Mutating a minibinder against Leucobacter UPF0102 protein KDB25_09205

Target, UPF0102 protein KDB25_09205: MNAPDFEARPAPRRTHNQTLGARGETLAAEYLAGRGFVLLERNWRSRREGELDIVARDGAAIVAVEVKARSGTGTGHPLEAITWRKAHRLRGLLLSWMRAHGEQAEQLRVDAIGIVLRAGAAPEITHLRGIA

Starting minibinder: MPDLLDRLSERRVRAWLRELRRRGVRVRISPRPARFGGRPYSLFESPDGSELYVPPAAAPAARRAVREFEAR

All structures and outcomes here come from computation, not from experiment.

1. Problem: With the starting binder as the baseline, does p.Phe36Glu + p.Tyr53Gln help or hurt predicted binding? Solution: It hurts greatly. Binder Phe36 lies against target Leu27, Glu30, Tyr31 and Ile125, while binder Tyr53 meets target Tyr31 and pairs its backbone with target Ile125. The mutant cannot be placed reliably, perhaps because polar side chains suit this largely hydrophobic patch poorly.

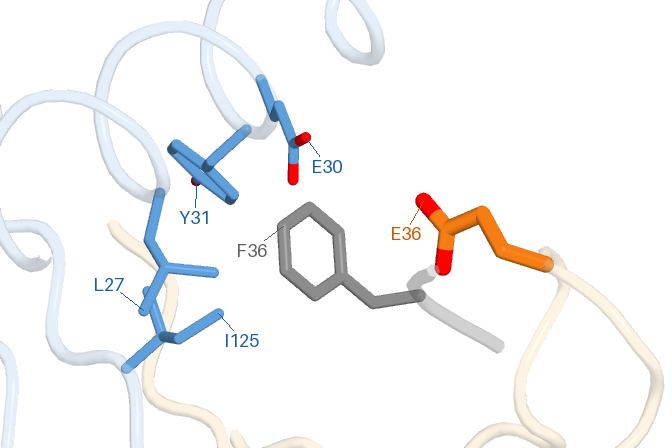
Binder p.Phe36Glu is overlaid on the baseline pose, old side chain gray and new orange, with target Leu27, Glu30, Tyr31 and Ile125 in blue. In every panel, a dashed line is a polar contact in that particular model; the text goes by what most predictions agree on, which may be fewer bonds.

2. Problem: What is the expected binding of p.Leu5Glu relative to the baseline? Solution: Likely improved. Leu5, in the binder's first helix, only grazes target Gly72 and Arg118. Glutamate offers that arginine an opposite charge and forms a salt bridge, which probably explains the gain. This mutant becomes the baseline.

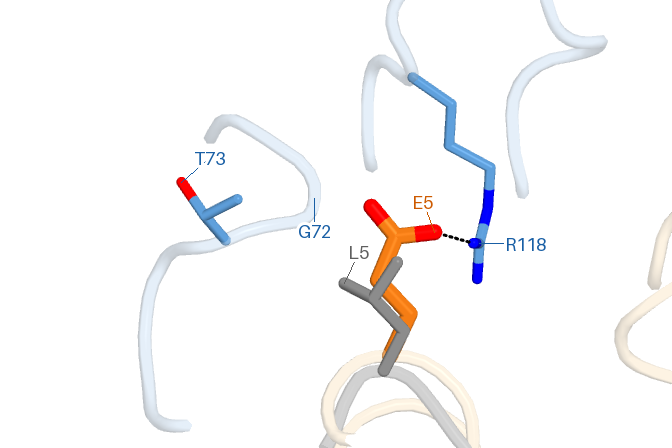
Binder p.Leu5Glu is shown with target Gly72, Thr73 and Arg118.

3. Problem: What's the predicted binding outcome of p.Arg39Tyr + p.Gly49Glu? Solution: A large reduction. Arg39, on the binder's second strand, rests against target Ala122, and Gly49, on its third, skims target His127 and Arg129. No dependable complex emerges, and these light contacts do not reveal which mutation is responsible.

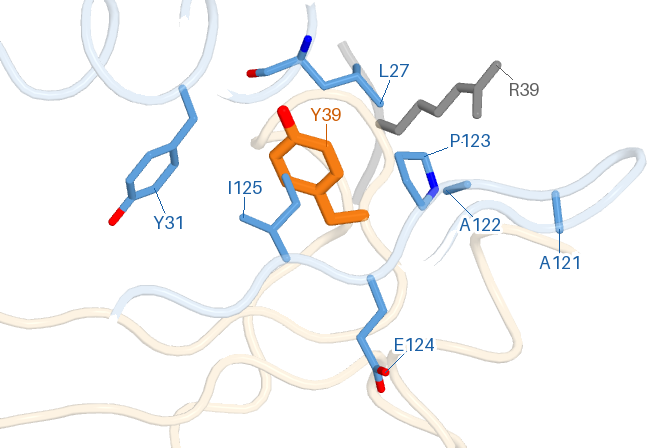
Binder p.Arg39Tyr is overlaid on the baseline pose near target Ala121, Ala122 and Pro123.

4. Problem: Does p.Phe36Ile + p.Glu51Tyr retain, exceed or fall short of the baseline's predicted binding? Solution: It falls far short. Binder Glu51 has a salt bridge to target Arg35, a hydrogen bond to target Tyr31 and backbone pairing with target His127. Losing its charge, the ring of binder Phe36, or both may explain why the mutant has no convincing fit.

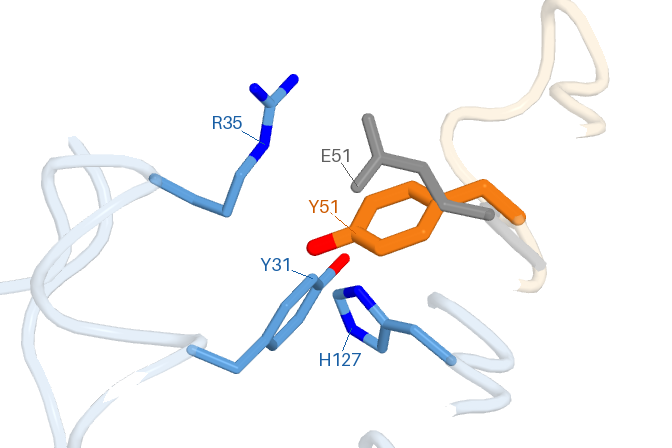
Binder p.Glu51Tyr is overlaid on the baseline pose near target Tyr31, Arg35 and His127.

5. Problem: What is your verdict on p.Arg39Trp: a help, a hindrance or neither for predicted binding? Solution: A major hindrance. This mutation alone leaves the binder's placement uncertain. The arginine's modest contact with target Ala122 does not explain so large an effect, though its charge or flexibility may matter.

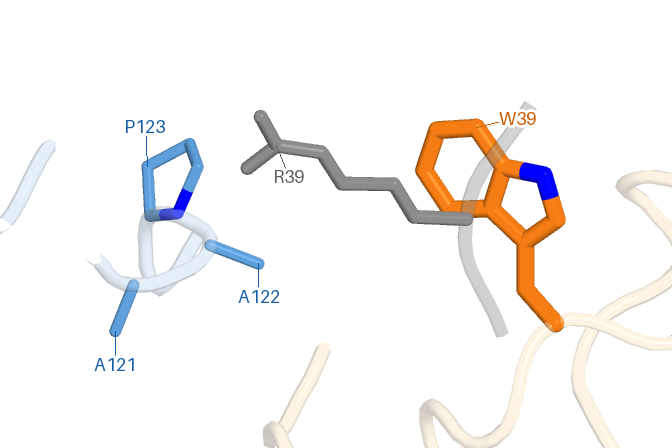
Binder p.Arg39Trp is overlaid on the baseline pose near target Ala121, Ala122 and Pro123.

6. Problem: You need predicted binding at least as good as the baseline's. Does p.Leu8Arg + p.Tyr53Leu clear that bar? Solution: Yes, and surpasses it. Binder Arg8 keeps the leucine's contact with target Thr73 and adds a hydrogen bond to its backbone. Binder Leu53 gives up target Tyr31 but preserves backbone pairing with target Ile125. Nearby, binder Val54 meets target Glu124, while binder Leu52 eases off target Thr126. Either mutation could supply the gain, and both join the baseline.

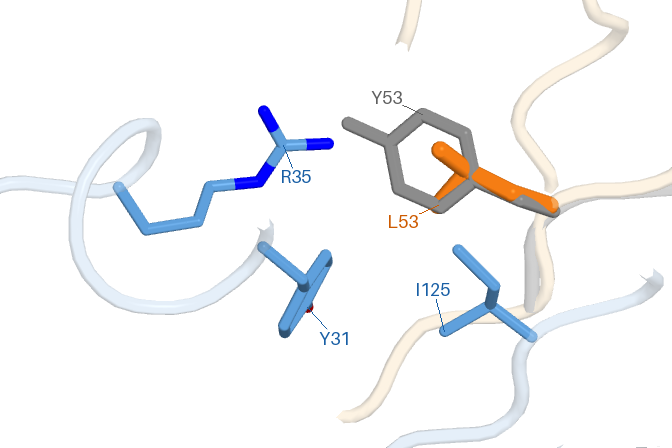
Binder p.Tyr53Leu is shown with target Tyr31, Arg35 and Ile125.

7. Problem: Does p.Arg12Leu + p.Arg23Phe help or hurt predicted binding? Solution: It hurts badly. In the binder's first helix, Phe23 adds target Trp84 and Leu128 to an existing contact with target Ile131. Binder Leu12 touches target His77, Val116 and Glu124 but loses the arginine's salt bridge to that glutamate. This loss may outweigh the added packing, and binder Glu19 also nears the like-charged target Glu80.

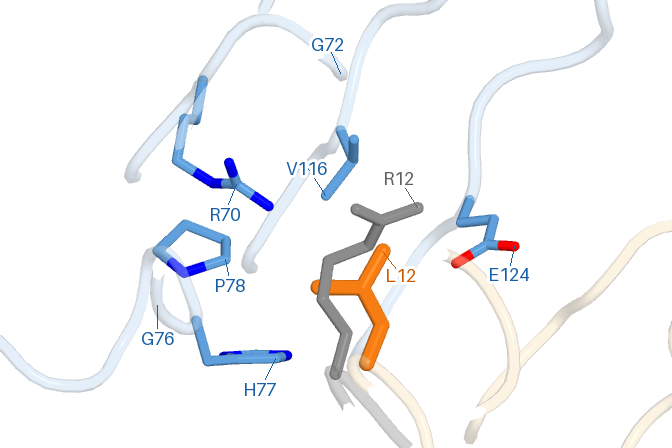
Binder p.Arg12Leu is shown with target His77, Val116 and Glu124.

8. Problem: How is p.Arg8Tyr + p.Trp16Leu expected to bind relative to the baseline? Solution: Binding is likely much impaired. The mutations replace the arginine bonded to target Thr73 and the broad ring covering target Thr126 and Leu128. Either loss could loosen the binder's first helix, and no reliable bound arrangement is found.

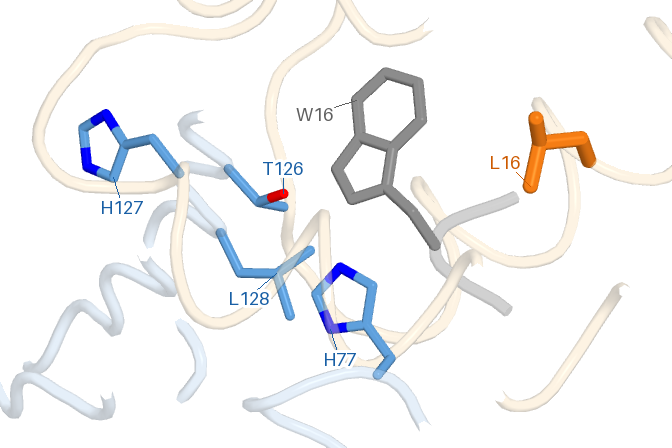
Binder p.Trp16Leu is overlaid on the baseline pose near target His77, Thr126 and Leu128.

9. Problem: What's the modelled binding outcome of p.Leu43Tyr? Solution: A steep reduction. On the binder's second strand, both side chains merely brush target Arg35, and binder Leu53 even gains contact with target Tyr31. The contacts do not explain the result.

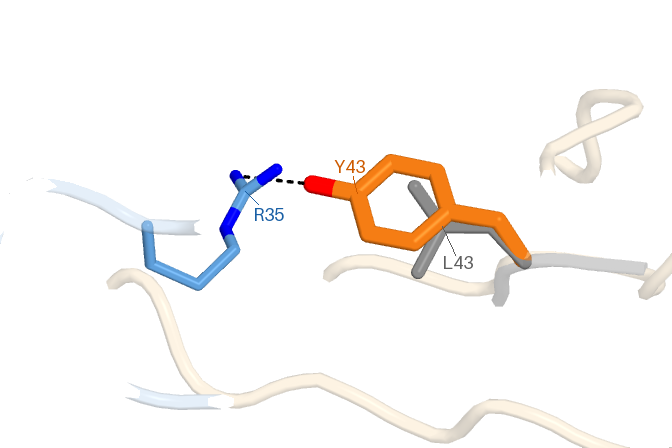
Binder p.Leu43Tyr is shown with target Arg35.

10. Problem: Does p.Arg8Val + p.Leu43Phe retain, exceed or fall short of the baseline's computed binding? Solution: It falls far short. The mutant has no trustworthy placement. Valine cannot reproduce the arginine's hydrogen bond to target Thr73, and binder position 43 again receives an aromatic ring, so either mutation may contribute.

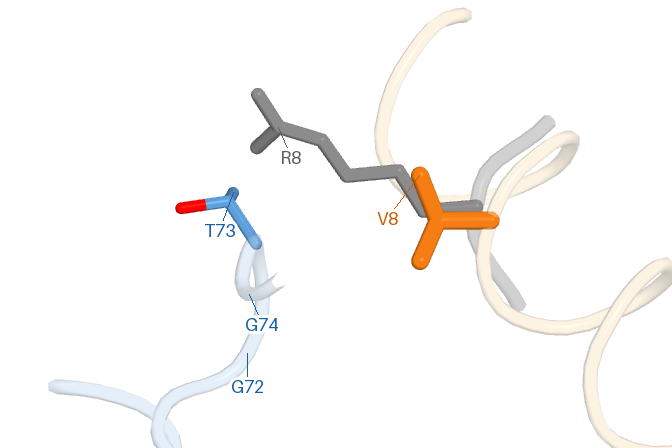
Binder p.Arg8Val is shown with target Gly72, Thr73 and Gly74.

11. Problem: Would you call p.Glu5Asp + p.Phe36Arg a help, a hindrance or neither for predicted binding? Solution: A severe hindrance. Aspartate shortens the binder's reach toward target Arg118, and arginine puts a charge where a ring covers target Leu27, Tyr31 and Ile125. Both are plausible costs, but the complex is too uncertain to separate them.

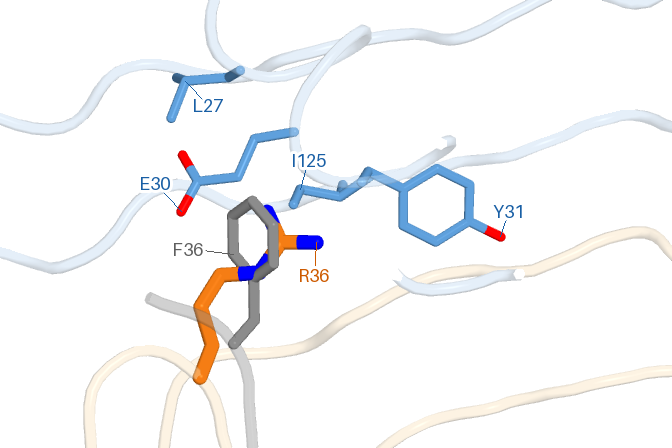
Binder p.Phe36Arg is overlaid on the baseline pose near target Leu27, Glu30, Tyr31 and Ile125.

12. Problem: With the baseline's predicted binding as the bar, does p.Arg39Ile + p.Ser50Thr clear it? Solution: No, it misses widely. Binder Thr50 keeps the serine's contact with target Leu128 and hydrogen bond to the backbone of target Arg129. Binder Ile39 settles against target Ala122, while binder Tyr41 loses that contact. Packing elsewhere is both gained and lost, leaving the large decline unexplained.

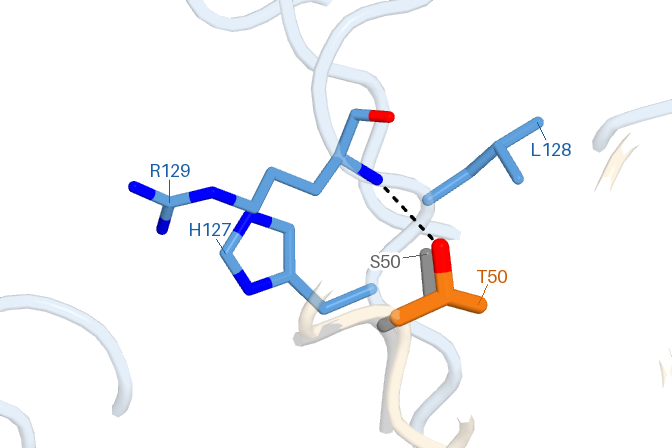
Binder p.Ser50Thr is shown with target His127, Leu128 and Arg129.

13. Problem: Does p.Arg12Glu + p.Leu43Phe help or hurt expected binding? Solution: It hurts greatly. Reversing the charge of binder Arg12 would turn its attraction to target Glu124 into repulsion. However, no credible complex is obtained, and the ring at binder position 43, near target Arg35, may share the blame.

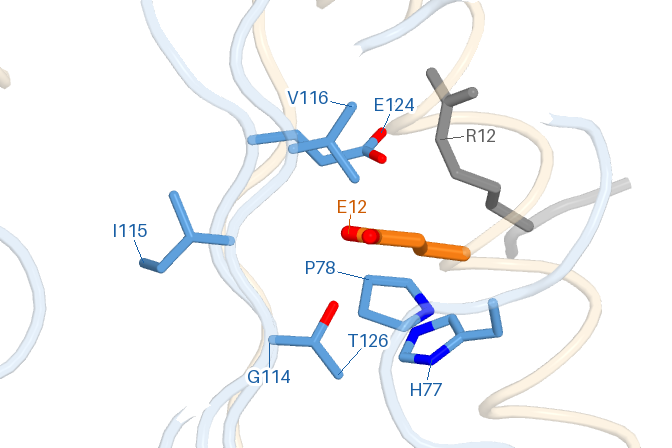
Binder p.Arg12Glu is overlaid on the baseline pose near target His77, Val116 and Glu124.

14. Problem: What binding do you expect of p.Arg12Pro + p.Tyr41Leu relative to the baseline? Solution: Likely greatly impaired. Binder Pro12 touches target His77 and Glu124 without a salt bridge, and proline may distort the helix. On the binder's second strand, Leu41 keeps target Ala122 but loses the tyrosine's packing against target Pro123 and hydrogen bond to its backbone.

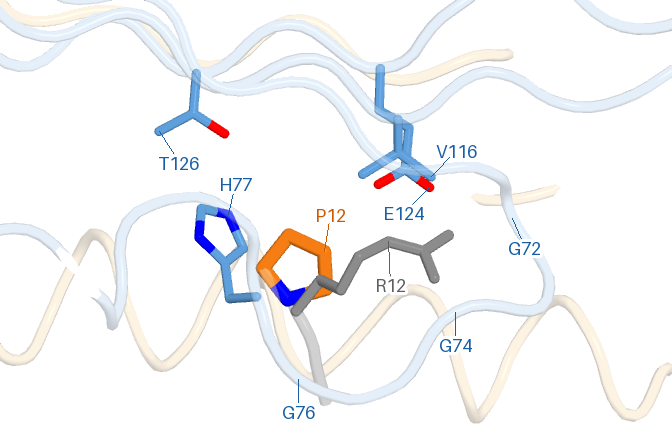
Binder p.Arg12Pro is shown with target His77, Val116 and Glu124.

15. Problem: What's the predicted binding outcome of p.Ala57Asp? Solution: An improvement. Ala57, in the binder's second helix, has no lasting target contact, whereas aspartate forms a salt bridge with target Arg118, the likely source of the gain. Binder Arg12 no longer sits close to that like charge, binder Arg18 pairs with target Glu80, and binder Leu53 meets target Tyr31. The mutation joins the baseline.

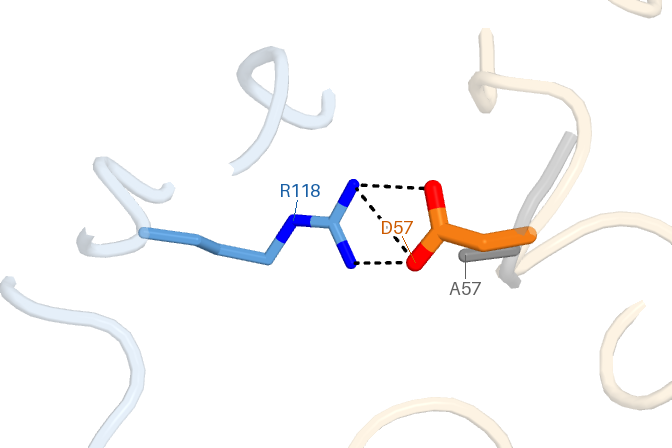
Binder p.Ala57Asp is shown with target Arg118.

16. Problem: Does p.Trp16Phe retain, exceed or fall short of the baseline's predicted binding? Solution: It roughly retains it. The smaller ring still covers target Thr126 and Leu128, suggesting that either aromatic serves. Binder Arg18 loses its salt bridge to target Glu80, and binder Ser50 its contact with target Leu128. The baseline keeps Trp16.

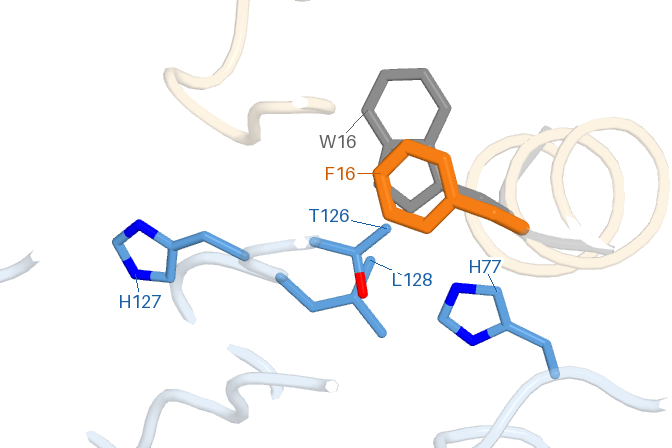
Binder p.Trp16Phe is shown with target His77, Thr126 and Leu128.

17. Problem: Is p.Val25Leu + p.Asp48Asn a help, a hindrance or neither for modelled binding? Solution: A major hindrance. Both positions lie in binder loops, where Val25 has no consistent target partner and Asp48 only skims target Arg129. These sparse contacts do not explain why the mutant cannot be positioned reliably.

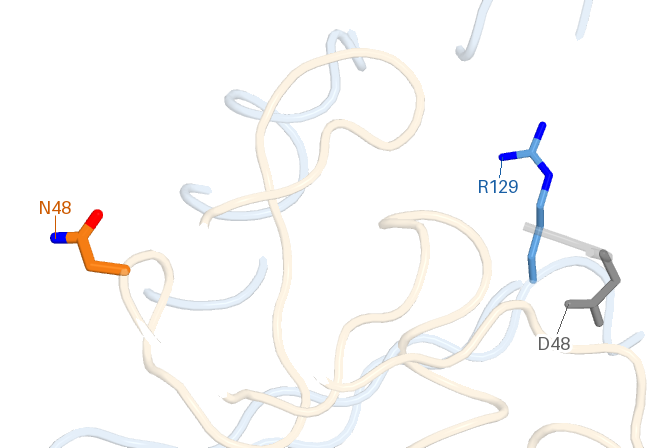
Binder p.Asp48Asn is overlaid on the baseline pose near target Arg129.

18. Problem: Is p.Arg23Phe + p.Leu52Val expected to bind at least as well as the baseline? Solution: Yes, it surpasses it. Binder position 23 trades a hydrogen bond to the backbone of target Arg129 for hydrophobic packing among target Ile82, Trp84, Leu128 and Ile131. Binder Val52, like the leucine, hardly reaches target Ile125 and Thr126, and binder Glu5 loses its salt bridge to target Arg118. The new packing is a plausible benefit, though neither mutation is tested alone, and the result casts suspicion on p.Arg12Leu in mutant 7. Both mutations join the baseline.

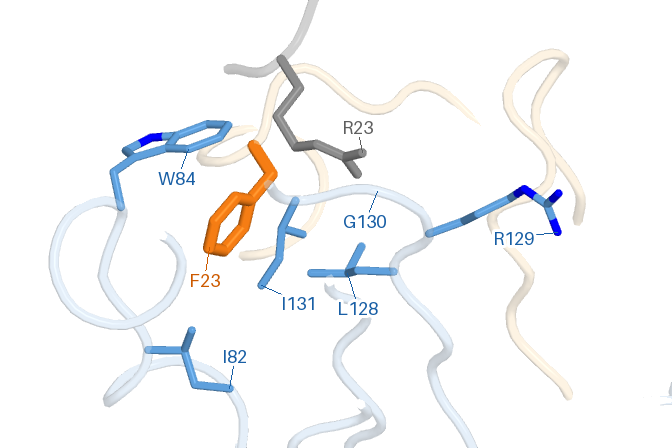
Binder p.Arg23Phe is shown with target Ile82, Trp84, Leu128 and Ile131.

19. Problem: Does p.Ser30Thr help or hurt predicted binding? Solution: It hurts greatly. Neither side chain in this binder loop holds a target contact. Binder Arg12 shifts its packing from target Arg118 and Glu124 to target Val116, and binder Glu19 leaves target His77, but these indirect changes offer no clear explanation.

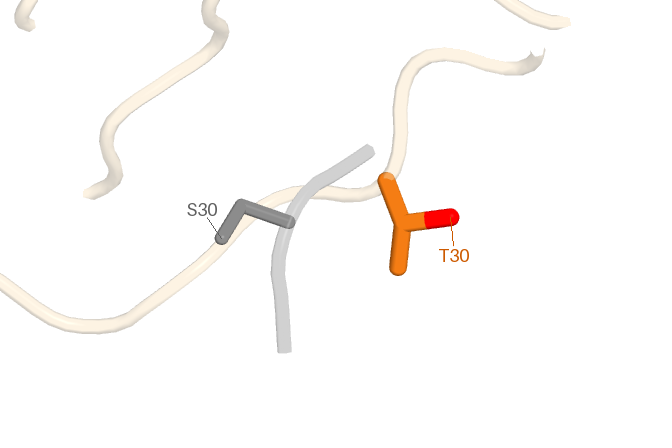
Binder p.Ser30Thr is shown with the old binder laid onto the new pose and no target residue close enough to draw.

The best design is mutant 18, carrying p.Leu5Glu + p.Leu8Arg + p.Arg23Phe + p.Leu52Val + p.Tyr53Leu + p.Ala57Asp. Its interface is confidently modelled, and its predicted binding is far better than that of the starting design.

Final minibinder: MPDLEDRRSERRVRAWLRELRRFGVRVRISPRPARFGGRPYSLFESPDGSEVLVPPDAAPAARRAVREFEAR

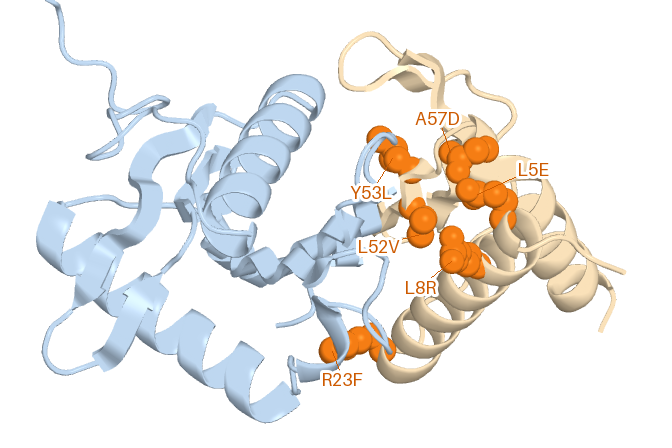
The final complex shows the target in pale blue and the binder in pale orange, with side chains that differ from the start as orange spheres.

The predictions favor a binder whose third strand pairs, through the backbone of positions 51 and 53, with target His127 and Ile125. Glutamate at binder position 51 also engages target Tyr31 and Arg35, while leucine suffices at 53. Aromatic rings flank this strand: binder Phe36 on target Leu27, Tyr31 and Ile125, binder Tyr41 on target Ala122 and Pro123, and binder Phe23 in the hydrophobic patch around target Trp84. Binder position 16 accepts tryptophan or phenylalanine. The favored charges are binder Arg12 opposite target Glu124 and an acid near target Arg118, supplied first by binder Glu5 and finally by binder Asp57.

The predictions disfavor tryptophan in place of binder Arg39, tyrosine at 43 and threonine at 30, so even positions with little or no target contact deserve caution. Every mutant replacing binder Arg12 or Phe36 also fares far worse. Each carries a second mutation, but together they favor keeping that charge and that ring.